A binder at this site on coenzyme PQQ synthesis protein D from Eubacteriales had to cover greasy side chains while accommodating the polar and charged groups among them. The target's Leu34, Ala75 and Phe76 shared the surface with His72, Lys79 and Glu83, and a short strand from Thr32 to Leu34 offered backbone hydrogen bonds. The binder was a 124-residue nanobody, numbered sequentially along its chain rather than by an antibody scheme. All structures and binding changes here came from computational prediction, and none was measured in the lab.

Target sequence: MKLKKEFVLRRLADCNVVLYIGEGAANLNGMTTLNETGRFLWEQLQTEKTVDQLVSALREEYEVDEETAYQHVQAFTNKLKEEGYLE

Starting nanobody: QVQLVESGGSLVQPGGSLRLSCAASGRGSLPVAEGWFRQAPGKEREFVAAIDLFFQRPNYADSAKGRFTLSRDNTKNTVYLQMNSLKPDDTAVYYCAAMLGTGNERIPEDYDYWGQGTQVTVSS

The predicted pose of the binder on its target:
Amino acid sequence: MKLKKEFVLRRLADCNVVLYIGEGAANLNGMTTLNETGRFLWEQLQTEKTVDQLVSALREEYEVDEETAYQHVQAFTNKLKEEGYLE
Amino acid sequence: QVQLVESGGSLVQPGGSLRLSCAASGRGSLPVAEGWFRQAPGKEREFVAAIDLFFQRPNYADSAKGRFTLSRDNTKNTVYLQMNSLKPDDTAVYYCAAMLGTGNERIPEDYDYWGQGTQVTVSS
């Protein structure tokens, strides 16, 4: 799975803000923000990743057990699918 | 294991305001969502509001929208429900809940941990 290139993450003040920059359309979704774990996983998904690769990356960056890492990765990636962020 | 403790329930007049708090404690997984539900006597537990961990975007039941505001303080691991313009129909026990895995934030059966509840009474 991989993020659509039309969505970019910007640091604004103390917030991680998702912006749409697609050609031929301006889509203002209001202010969509991510927490720090969401920012980290978003950055990993700039390139093609599997759930297992995301879990491994999360566990290298944070002190988290495998079950929690899977739950968080699955919840985050399901939200990305629902919101239409994934290619 | 996660423990949830609600506070802030009280007796208030119609049109009044209350702020409910849900403090999470214990060592364990961070929830992927946290929610508020309520149960009036003789009724089923109903969804009020929820917020997800990653997008921090609240969603509300129609009865709460425009009157209630959900927010989270990540440093205190506490969720707040600011309730304004309270009506007698808002009288209920309010429960906070935490979801560890994926599920529907509006469905109580998808939540893994529950608090004991805090009583809110709106009456003259």
């Amino acid at each position: 799975m991989k993020l659509k290139k039309e969505f970019v993450l910007r640091r604004l003040a103390d917030c991680n803000v998702v912006l749409y920059i697609g050609e031929g359309a301006a889509n203002l979704n209001g202010m969509t923000t991510l927490n720090e774990t969401g920012r980290f996983l978003w950055e990993q998904l700039q390139t093609e990743k599997t759930v297992d690769q995301l879990v491994s990356a999360l566990r290298e960056e944070y002190e988290v057990d495998e079950e929690t890492a899977y739950q968080h990765v699955q919840a985050f990636t399901n939200k990305l699918k629902e919101e239409g962020y994934l290619e | 294991q996660v423990q949830l403790v609600e506070s802030g329930g009280s007796l208030v007049q119609p049109g009044g305001s209350l702020r409910l708090s849900c403090a999470a404690s214990g060592r364990g997984s961070l929830p992927v969502a946290e929610g508020w539900f309520r149960q009036a006597p003789g009724k089923e537990r109903e969804f009020v509001a929820a917020i997800d961990l990653f997008f921090q975007r609240p969603n509300y039941a129609d009865s709460a929208k425009g009157r209630f505001t959900l927010s989270r303080d990540n440093t205190k691991n506490t969720v707040y429900l600011q309730m304004n313009s309270l009506k007698p129909d808002d009288t209920a026990v309010y429960y906070c809940a935490a979801m560890l895995g994926t599920g529907n934030e509006r469905i109580p059966e998808d939540y893994d941990y529950w608090g004991q509840g805090t009583q809110v009474t709106v009456s003259s």

Each round applied one or more swaps to the baseline, the best design up to that point.

Round 1 made the swap F55D in the binder's CDR2, where Phe55 had rested against the target's Thr32, Leu34, Phe76, Lys79 and Tyr85. The predicted effect on binding was strongly unfavorable. The variant could not be placed reliably on the target. A short carboxylate probably left this largely nonpolar patch uncovered and was costly to bury, even with a lysine nearby.

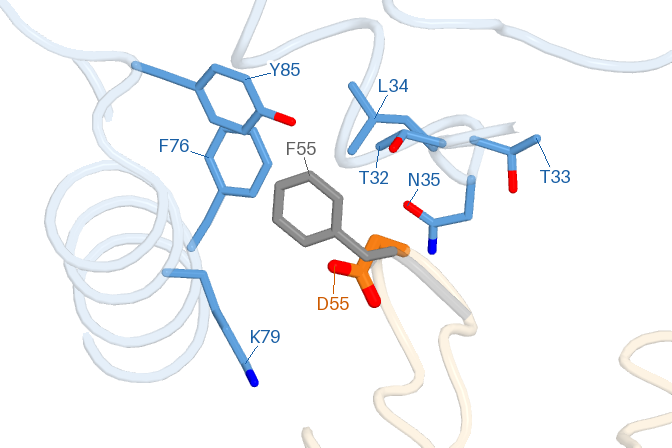
F55D laid onto the earlier design's pose near the target's Leu34, Phe76 and Lys79, with the old side chain gray, the new one orange and target residues blue. Dashes in these pictures mark polar contacts in a single prediction; the discussion ignores those that don't recur across predictions.

Round 2 tried R57Y, also in CDR2, replacing the arginine that formed a salt bridge with the target's Glu83. Once it was introduced, the nanobody became a much weaker binder in the model. No dependable binding mode emerged. Tyrosine has no positive charge to offer a glutamate, and losing that pairing was a plausible cause.

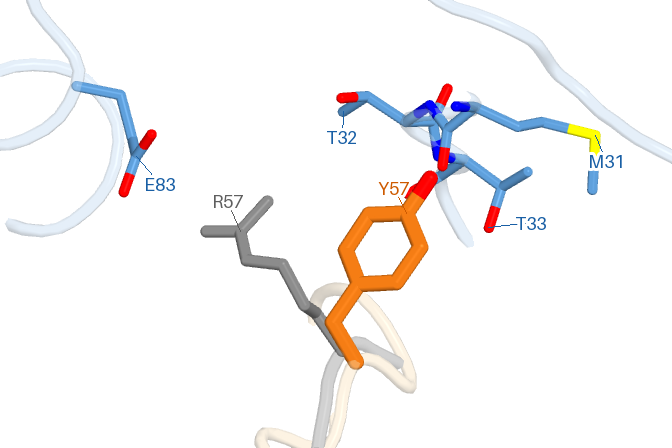
R57Y laid onto the earlier design's pose, near the target's Thr33 and Glu83.

Round 3 tested F55T, exchanging the ring beside the target's Leu34 and Phe76 for a small, branched, neutral side chain. For this binder, the swap was predicted to hinder binding severely, and the position of the variant on the target was uncertain. Burying a charge was therefore unlikely to be the whole problem with aspartate: both replacements also removed the ring's broad nonpolar surface.

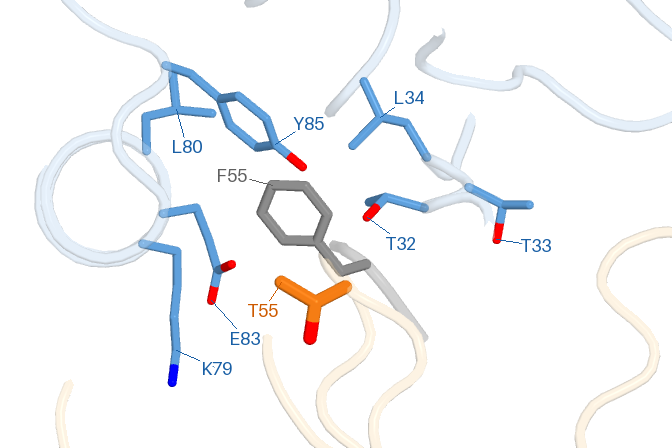
F55T beside the target's Thr32, Leu34, Lys79 and Tyr85.

Round 4 introduced F54Y. The binder's Phe54 had lain against the target's Thr37, His72, Ala75 and Phe76, with a backbone-to-backbone hydrogen bond to Asn35. The modelled interface bound about the same, so the baseline stayed. Tyr54 kept the backbone bond and most of the packing, traded Ala75 for Gly38, and hydrogen-bonded to His72. Elsewhere, the binder's Thr102 gained a hydrogen bond to the target's Asn78, while Phe55 lost touch with the target's Tyr85. The pocket apparently had room for a hydroxyl, but the exchanges brought no net benefit.

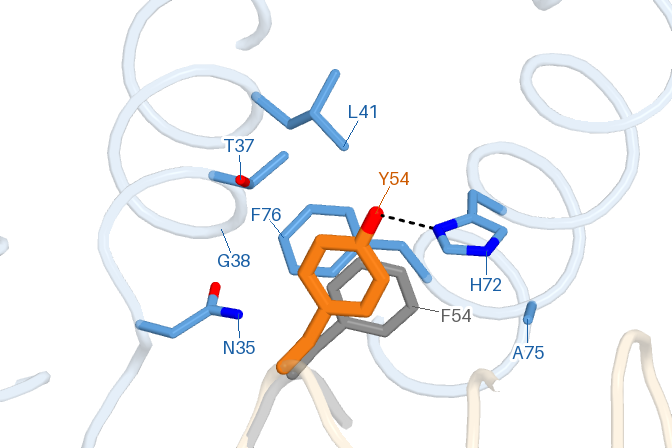
F54Y among the target's Asn35, Thr37, His72 and Phe76.

Round 5 combined L30F and V32P in CDR1 with F55Y. The binder's Leu30 had packed against the target's His72 and hydrogen-bonded to it through the backbone, Val32 had touched His72 and Ala75, and Phe55 had covered the patch around Leu34. The complex bearing all three was predicted to be far looser than the baseline's, and it had no trustworthy geometry. Added bulk, a proline's backbone restraint or the new hydroxyl could each have been responsible.

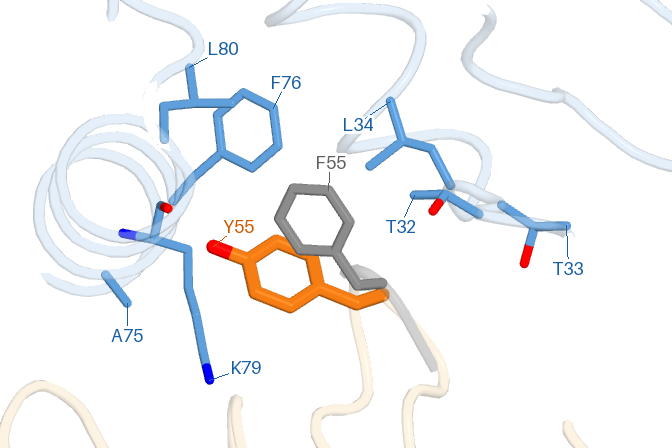
F55Y laid onto the earlier design's pose, near the target's Leu34, Phe76 and Lys79.

Round 6 made V32G alone, removing the binder side chain that met the target's His72 and Ala75. By the model's reckoning, this variant was a much weaker binder than the baseline. It did not settle convincingly on the target. Glycine probably left a gap against the helix and may also have made CDR1 floppier.

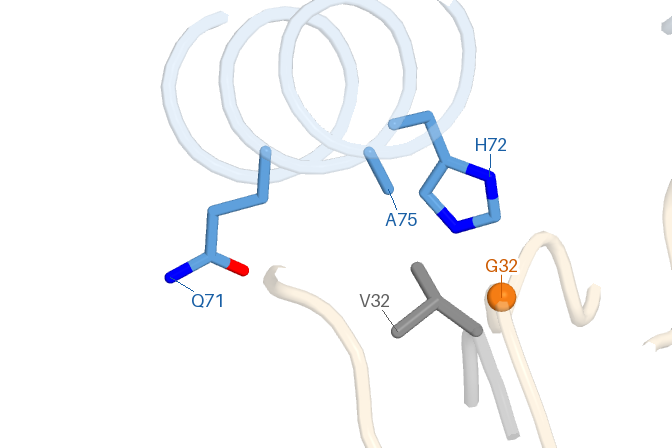
V32G facing the target's Gln71, His72 and Ala75.

Round 7 tried V32Y, putting a large ring where valine had contacted the same two target residues. The predicted effect was unfavorable. Tyr32 still reached His72 and Ala75, but the whole nanobody shifted. Its Leu30 picked up the target's Tyr62 and Val64, and its Leu53 picked up Thr37. In exchange, Ser29 lost its hydrogen bond to the target's Thr68, Asp52 left Lys79, and Phe54 left Ala75. Together with the glycine result, this suggested a space suited to a compact side chain.

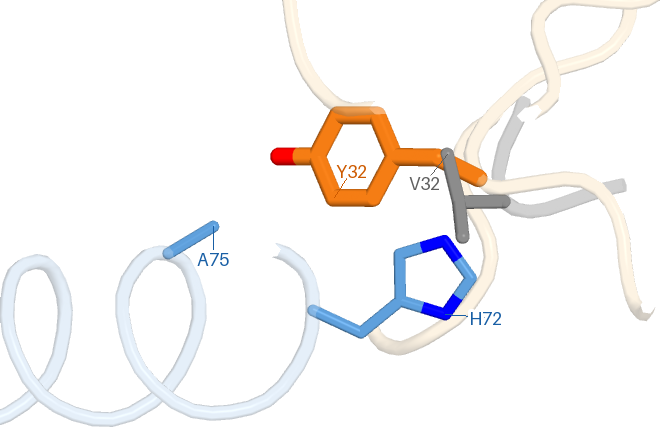
V32Y near the target's His72 and Ala75, with the old binder laid onto the new pose.

Round 8 tested R57N, again replacing the binder's salt-bridge partner for the target's Glu83. With this swap, the nanobody became a weaker predicted binder. Asn57 hydrogen-bonded to the backbone of the target's Met31 and Thr33, and the binder's Gln56 formed a backbone bond with Thr33. Phe54 gained the target's Gly38 but lost Ala75, Phe55 gained Leu80, and Asp52 lost Lys79. Neutral hydrogen bonds seemed only a partial substitute for the charge pair, though they might explain why asparagine cost less than tyrosine.

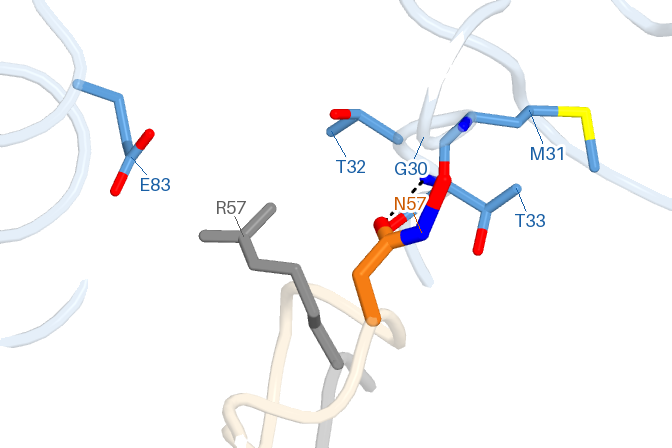
R57N near the target's Met31, Thr33 and Glu83.

Round 9 brought together S29F, V32I and R57K. The binder's Ser29 had hydrogen-bonded to the target's Thr68, Val32 had sat against His72 and Ala75, and Arg57 had paired with Glu83. The set was expected to hinder binding greatly, and the model gave no reliable arrangement for the complex. Two of the swaps were chemically conservative, but none was tested alone, so the loss could not be assigned.

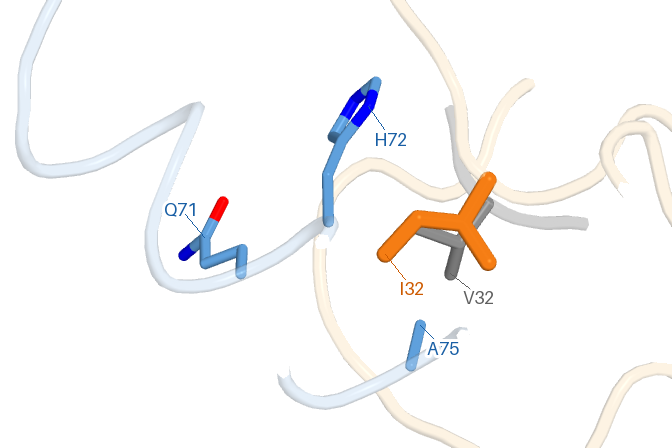
V32I facing the target's Gln71, His72 and Ala75.

Round 10 introduced G28S in CDR1, at a glycine with no steady contact with the target. For this variant, the interface was predicted to bind better, and it became the baseline. Ser28 made no steady contact either, so the contacts did not explain the gain. Serine allows fewer backbone conformations than glycine and might have steadied the loop.

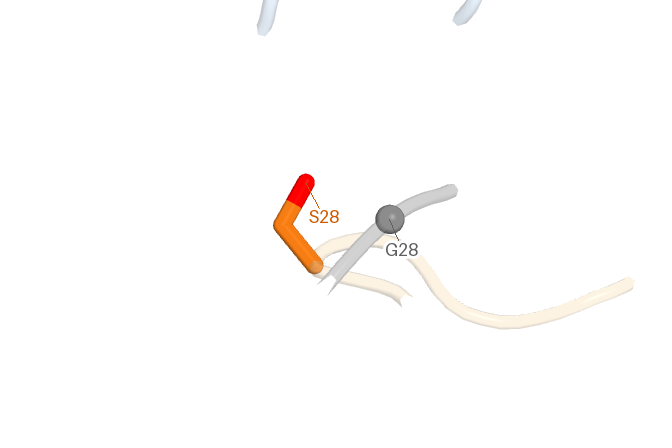
G28S, with no target residue close enough to be drawn.

Round 11 made D52E, lengthening the acidic CDR2 side chain that lay against the target's Lys79. The modelled complex was likely no different in strength from the baseline's, and the swap was not kept. Glu52 still leaned on Lys79, and the binder's Gln56 added a hydrogen bond to the target's Thr33. The flexible lysine could presumably accommodate either length of acid.

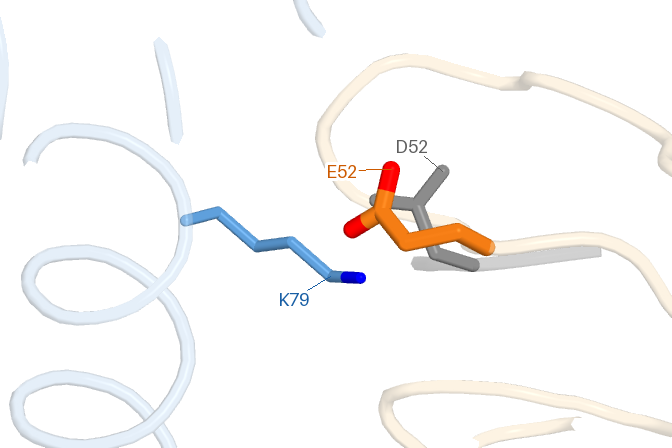
D52E beside the target's Lys79.

Round 12 combined P58T in CDR2 with L100I and E105P in CDR3. The binder's Pro58 had made no steady target contact, Leu100 had grazed the target's Gln71, and Glu105 had formed a salt bridge with Lys79. The model rated this variant a stronger binder than the baseline, and all three swaps were carried forward. Thr58 and Pro105 had no steady contacts, and Ile100 only brushed the target's Thr68 and Gln71. The binder's Leu30 now packed against the target's Leu58, Val64 and His72, while Val32 lost His72, Phe54 lost Thr37 and Phe55 lost Phe76. Altered loop shapes may have seated Leu30 better, but no single swap could be credited. The Glu105 salt bridge was evidently dispensable in this combination.

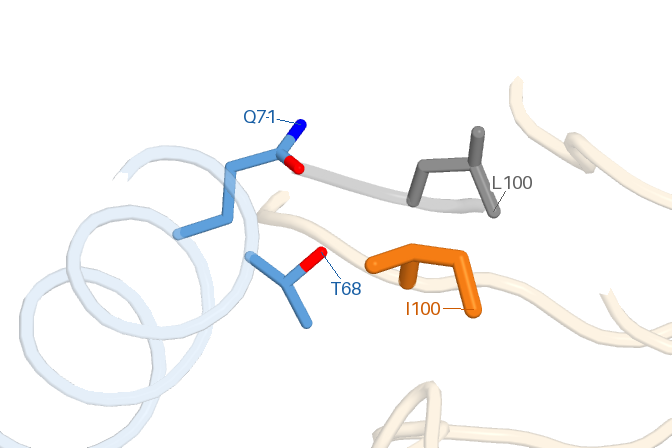
L100I near the target's Thr68 and Gln71.

Round 13 tried S29Y, at a binder serine that by then only skimmed the target's Thr68. The predicted effect was favorable, and the variant became the baseline. Tyr29 itself had no steady contact with the target. However, the neighboring Ser28 now hydrogen-bonded to both the side chain and the backbone of the target's Asp65, and the binder's Val32 regained His72. The benefit was probably indirect, through a repositioning of CDR1.

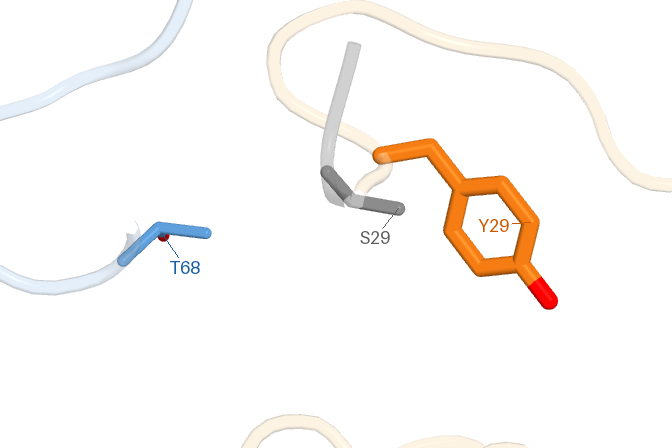
S29Y near the target's Thr68.

Round 14 tested L53M, I100Y and G101L together. The binder's Leu53 had made a backbone hydrogen bond to the target's Asn35, Ile100 had come to rest against Gln71, and Gly101 had lightly touched Gln71 and Ala75. Once these were introduced, the nanobody became a far weaker binder in the prediction, with no well-defined placement. Two larger CDR3 side chains might have crowded the target's helix, although the methionine could not be ruled out.

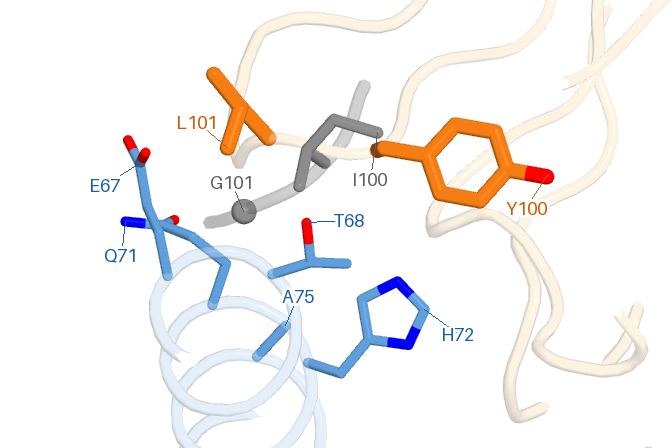
I100Y and G101L facing the target's Thr68, Gln71, His72 and Ala75.

Round 15 made F55Q, at the binder ring that now contacted the target's Thr32, Leu34, Lys79 and Tyr85. For this binder, the swap hindered predicted binding severely, and the model could not dock the variant with any certainty. Glutamine reaches farther than aspartate or threonine, but its polar amide was presumably just as poor a stand-in for a flat hydrocarbon face.

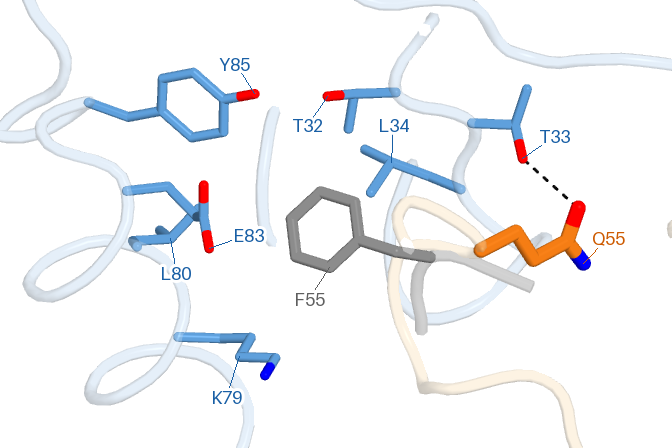
F55Q beside the target's Thr32, Leu34, Lys79 and Tyr85.

Round 16 introduced F55Y on its own, adding a hydroxyl to the ring that touched those same four target residues. The computed interface bound far worse. Tyr55 kept Thr32, Leu34 and Lys79, met Glu83 in place of Tyr85, and made a backbone hydrogen bond to Thr33. The binder's Phe54 gained contact with Lys79, but Arg57 lost its salt bridge to Glu83. The hydroxyl probably fitted poorly and disturbed that neighboring pair, so an aromatic ring alone was not enough. This swap might also have accounted for the loss in round 5, though that was on an earlier baseline.

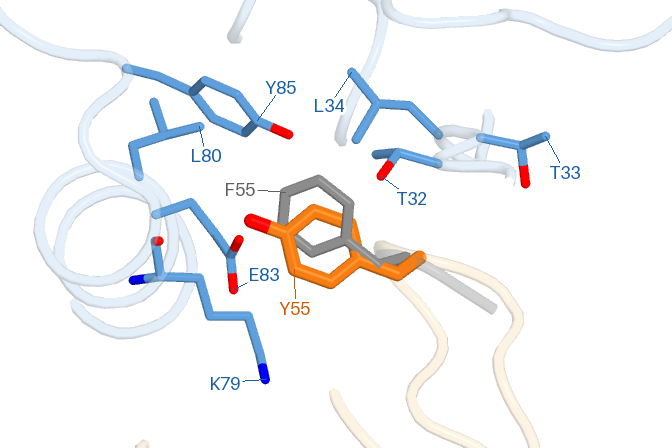
F55Y among the target's Thr32, Leu34, Lys79 and Glu83.

Round 17 tried F55K, placing a long, positively charged chain where phenylalanine had met the target's Thr32, Leu34, Lys79 and Tyr85. The complex was predicted to be much looser than the baseline's, and its geometry remained unresolved. The target's Glu83 was nearby, but so was Lys79. Like every other replacement here, lysine brought a polar group to a spot that seemed to prefer a plain nonpolar ring.

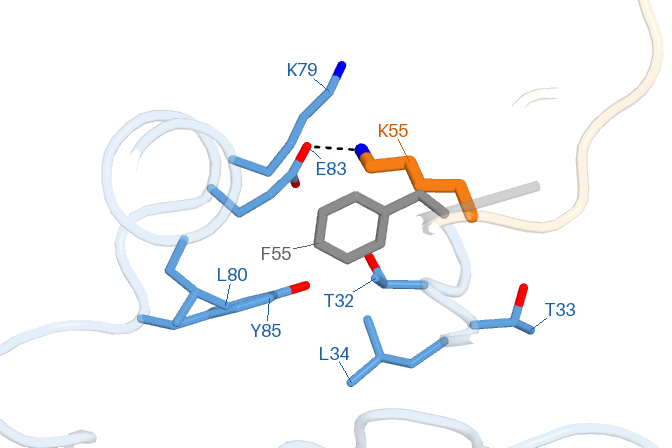
F55K near the target's Leu34, Lys79 and Glu83.

Round 18 tested T102Y in CDR3, where the binder's threonine hydrogen-bonded to the target's Asn78. By the model's reckoning, the variant was about as good a binder as the baseline, and it was not adopted. Tyr102 lay across the target's Ala75, Asn78 and Glu82 and hydrogen-bonded to Glu82, while the binder's Leu30 lost the target's Leu58. The extra coverage of this mostly polar surface may only have repaid what was given up.

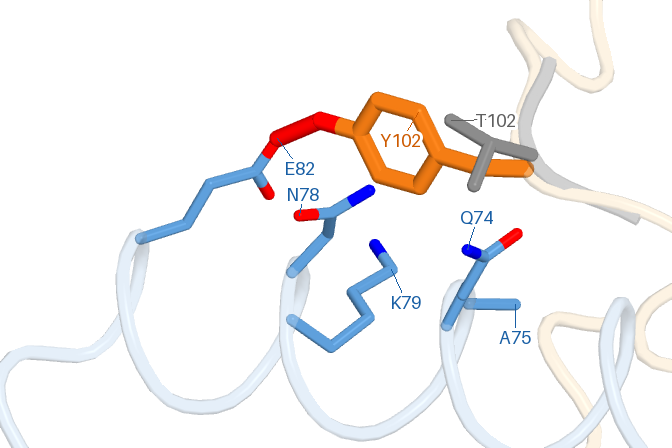
T102Y beside the target's Ala75, Asn78 and Glu82.

Round 19 made I100L, restoring the original binder residue where isoleucine packed against the target's Gln71. The swap had essentially no predicted effect, and Ile100 stayed. Leu100 just grazed the target's Gln71 and His72, and the binder's Arg27 gained a salt bridge to Glu63. Either isomer seemed adequate, which hinted that the gain in round 12 owed more to P58T, E105P or both.

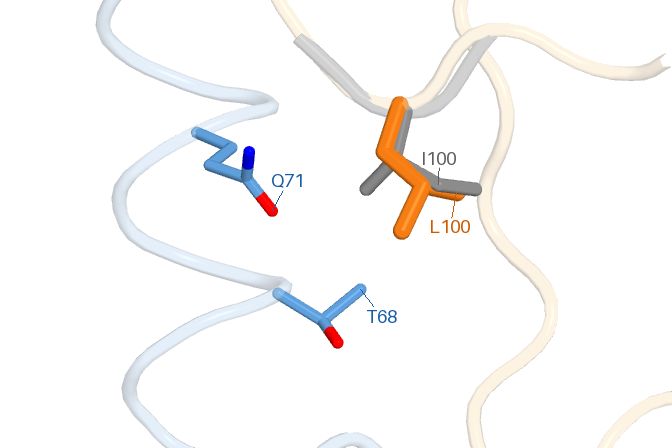
I100L near the target's Thr68 and Gln71.

The best design overall was the one from round 13, carrying G28S, S29Y, P58T, L100I and E105P. It was predicted to bind far better than the starting nanobody, and its interface was modelled with confidence.

Final nanobody: QVQLVESGGSLVQPGGSLRLSCAASGRSYLPVAEGWFRQAPGKEREFVAAIDLFFQRTNYADSAKGRFTLSRDNTKNTVYLQMNSLKPDDTAVYYCAAMIGTGNPRIPEDYDYWGQGTQVTVSS

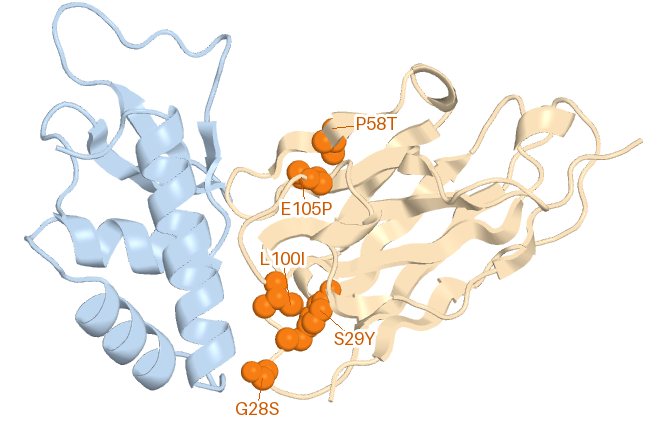
The whole final complex, with the target pale blue, the binder pale orange and the side chains that differ from the start as orange spheres.

The predictions favored an intact CDR2 core. Binder position 55 needed phenylalanine against the target's Thr32, Leu34, Lys79 and Tyr85, while position 54 accepted phenylalanine or tyrosine against His72 and Phe76. The backbone at 53 and 54 bonded to the target's Asn35, and Gln56 bonded to Thr33. Charge pairs flanked the rings: arginine at 57 for the target's Glu83, and an acid at 52 for Lys79, with aspartate forming a salt bridge in the final design.

In CDR1, the predictions favored a compact valine at 32 against the target's His72 and Ala75, and the best design had Leu30 nestled among Thr37, Leu58, Val64 and His72. Serine at 28 supplied hydrogen bonds to the target's Asp65 once tyrosine occupied 29. CDR3 tolerated leucine or isoleucine at 100 and threonine or tyrosine at 102. The changes to avoid were polar or charged groups at 55, even a single hydroxyl, neutral replacements for Arg57, and a missing or oversized side chain at 32. The predicted gains came instead from loop positions at the edge of the interface, where the new side chains initially made little or no contact with the target.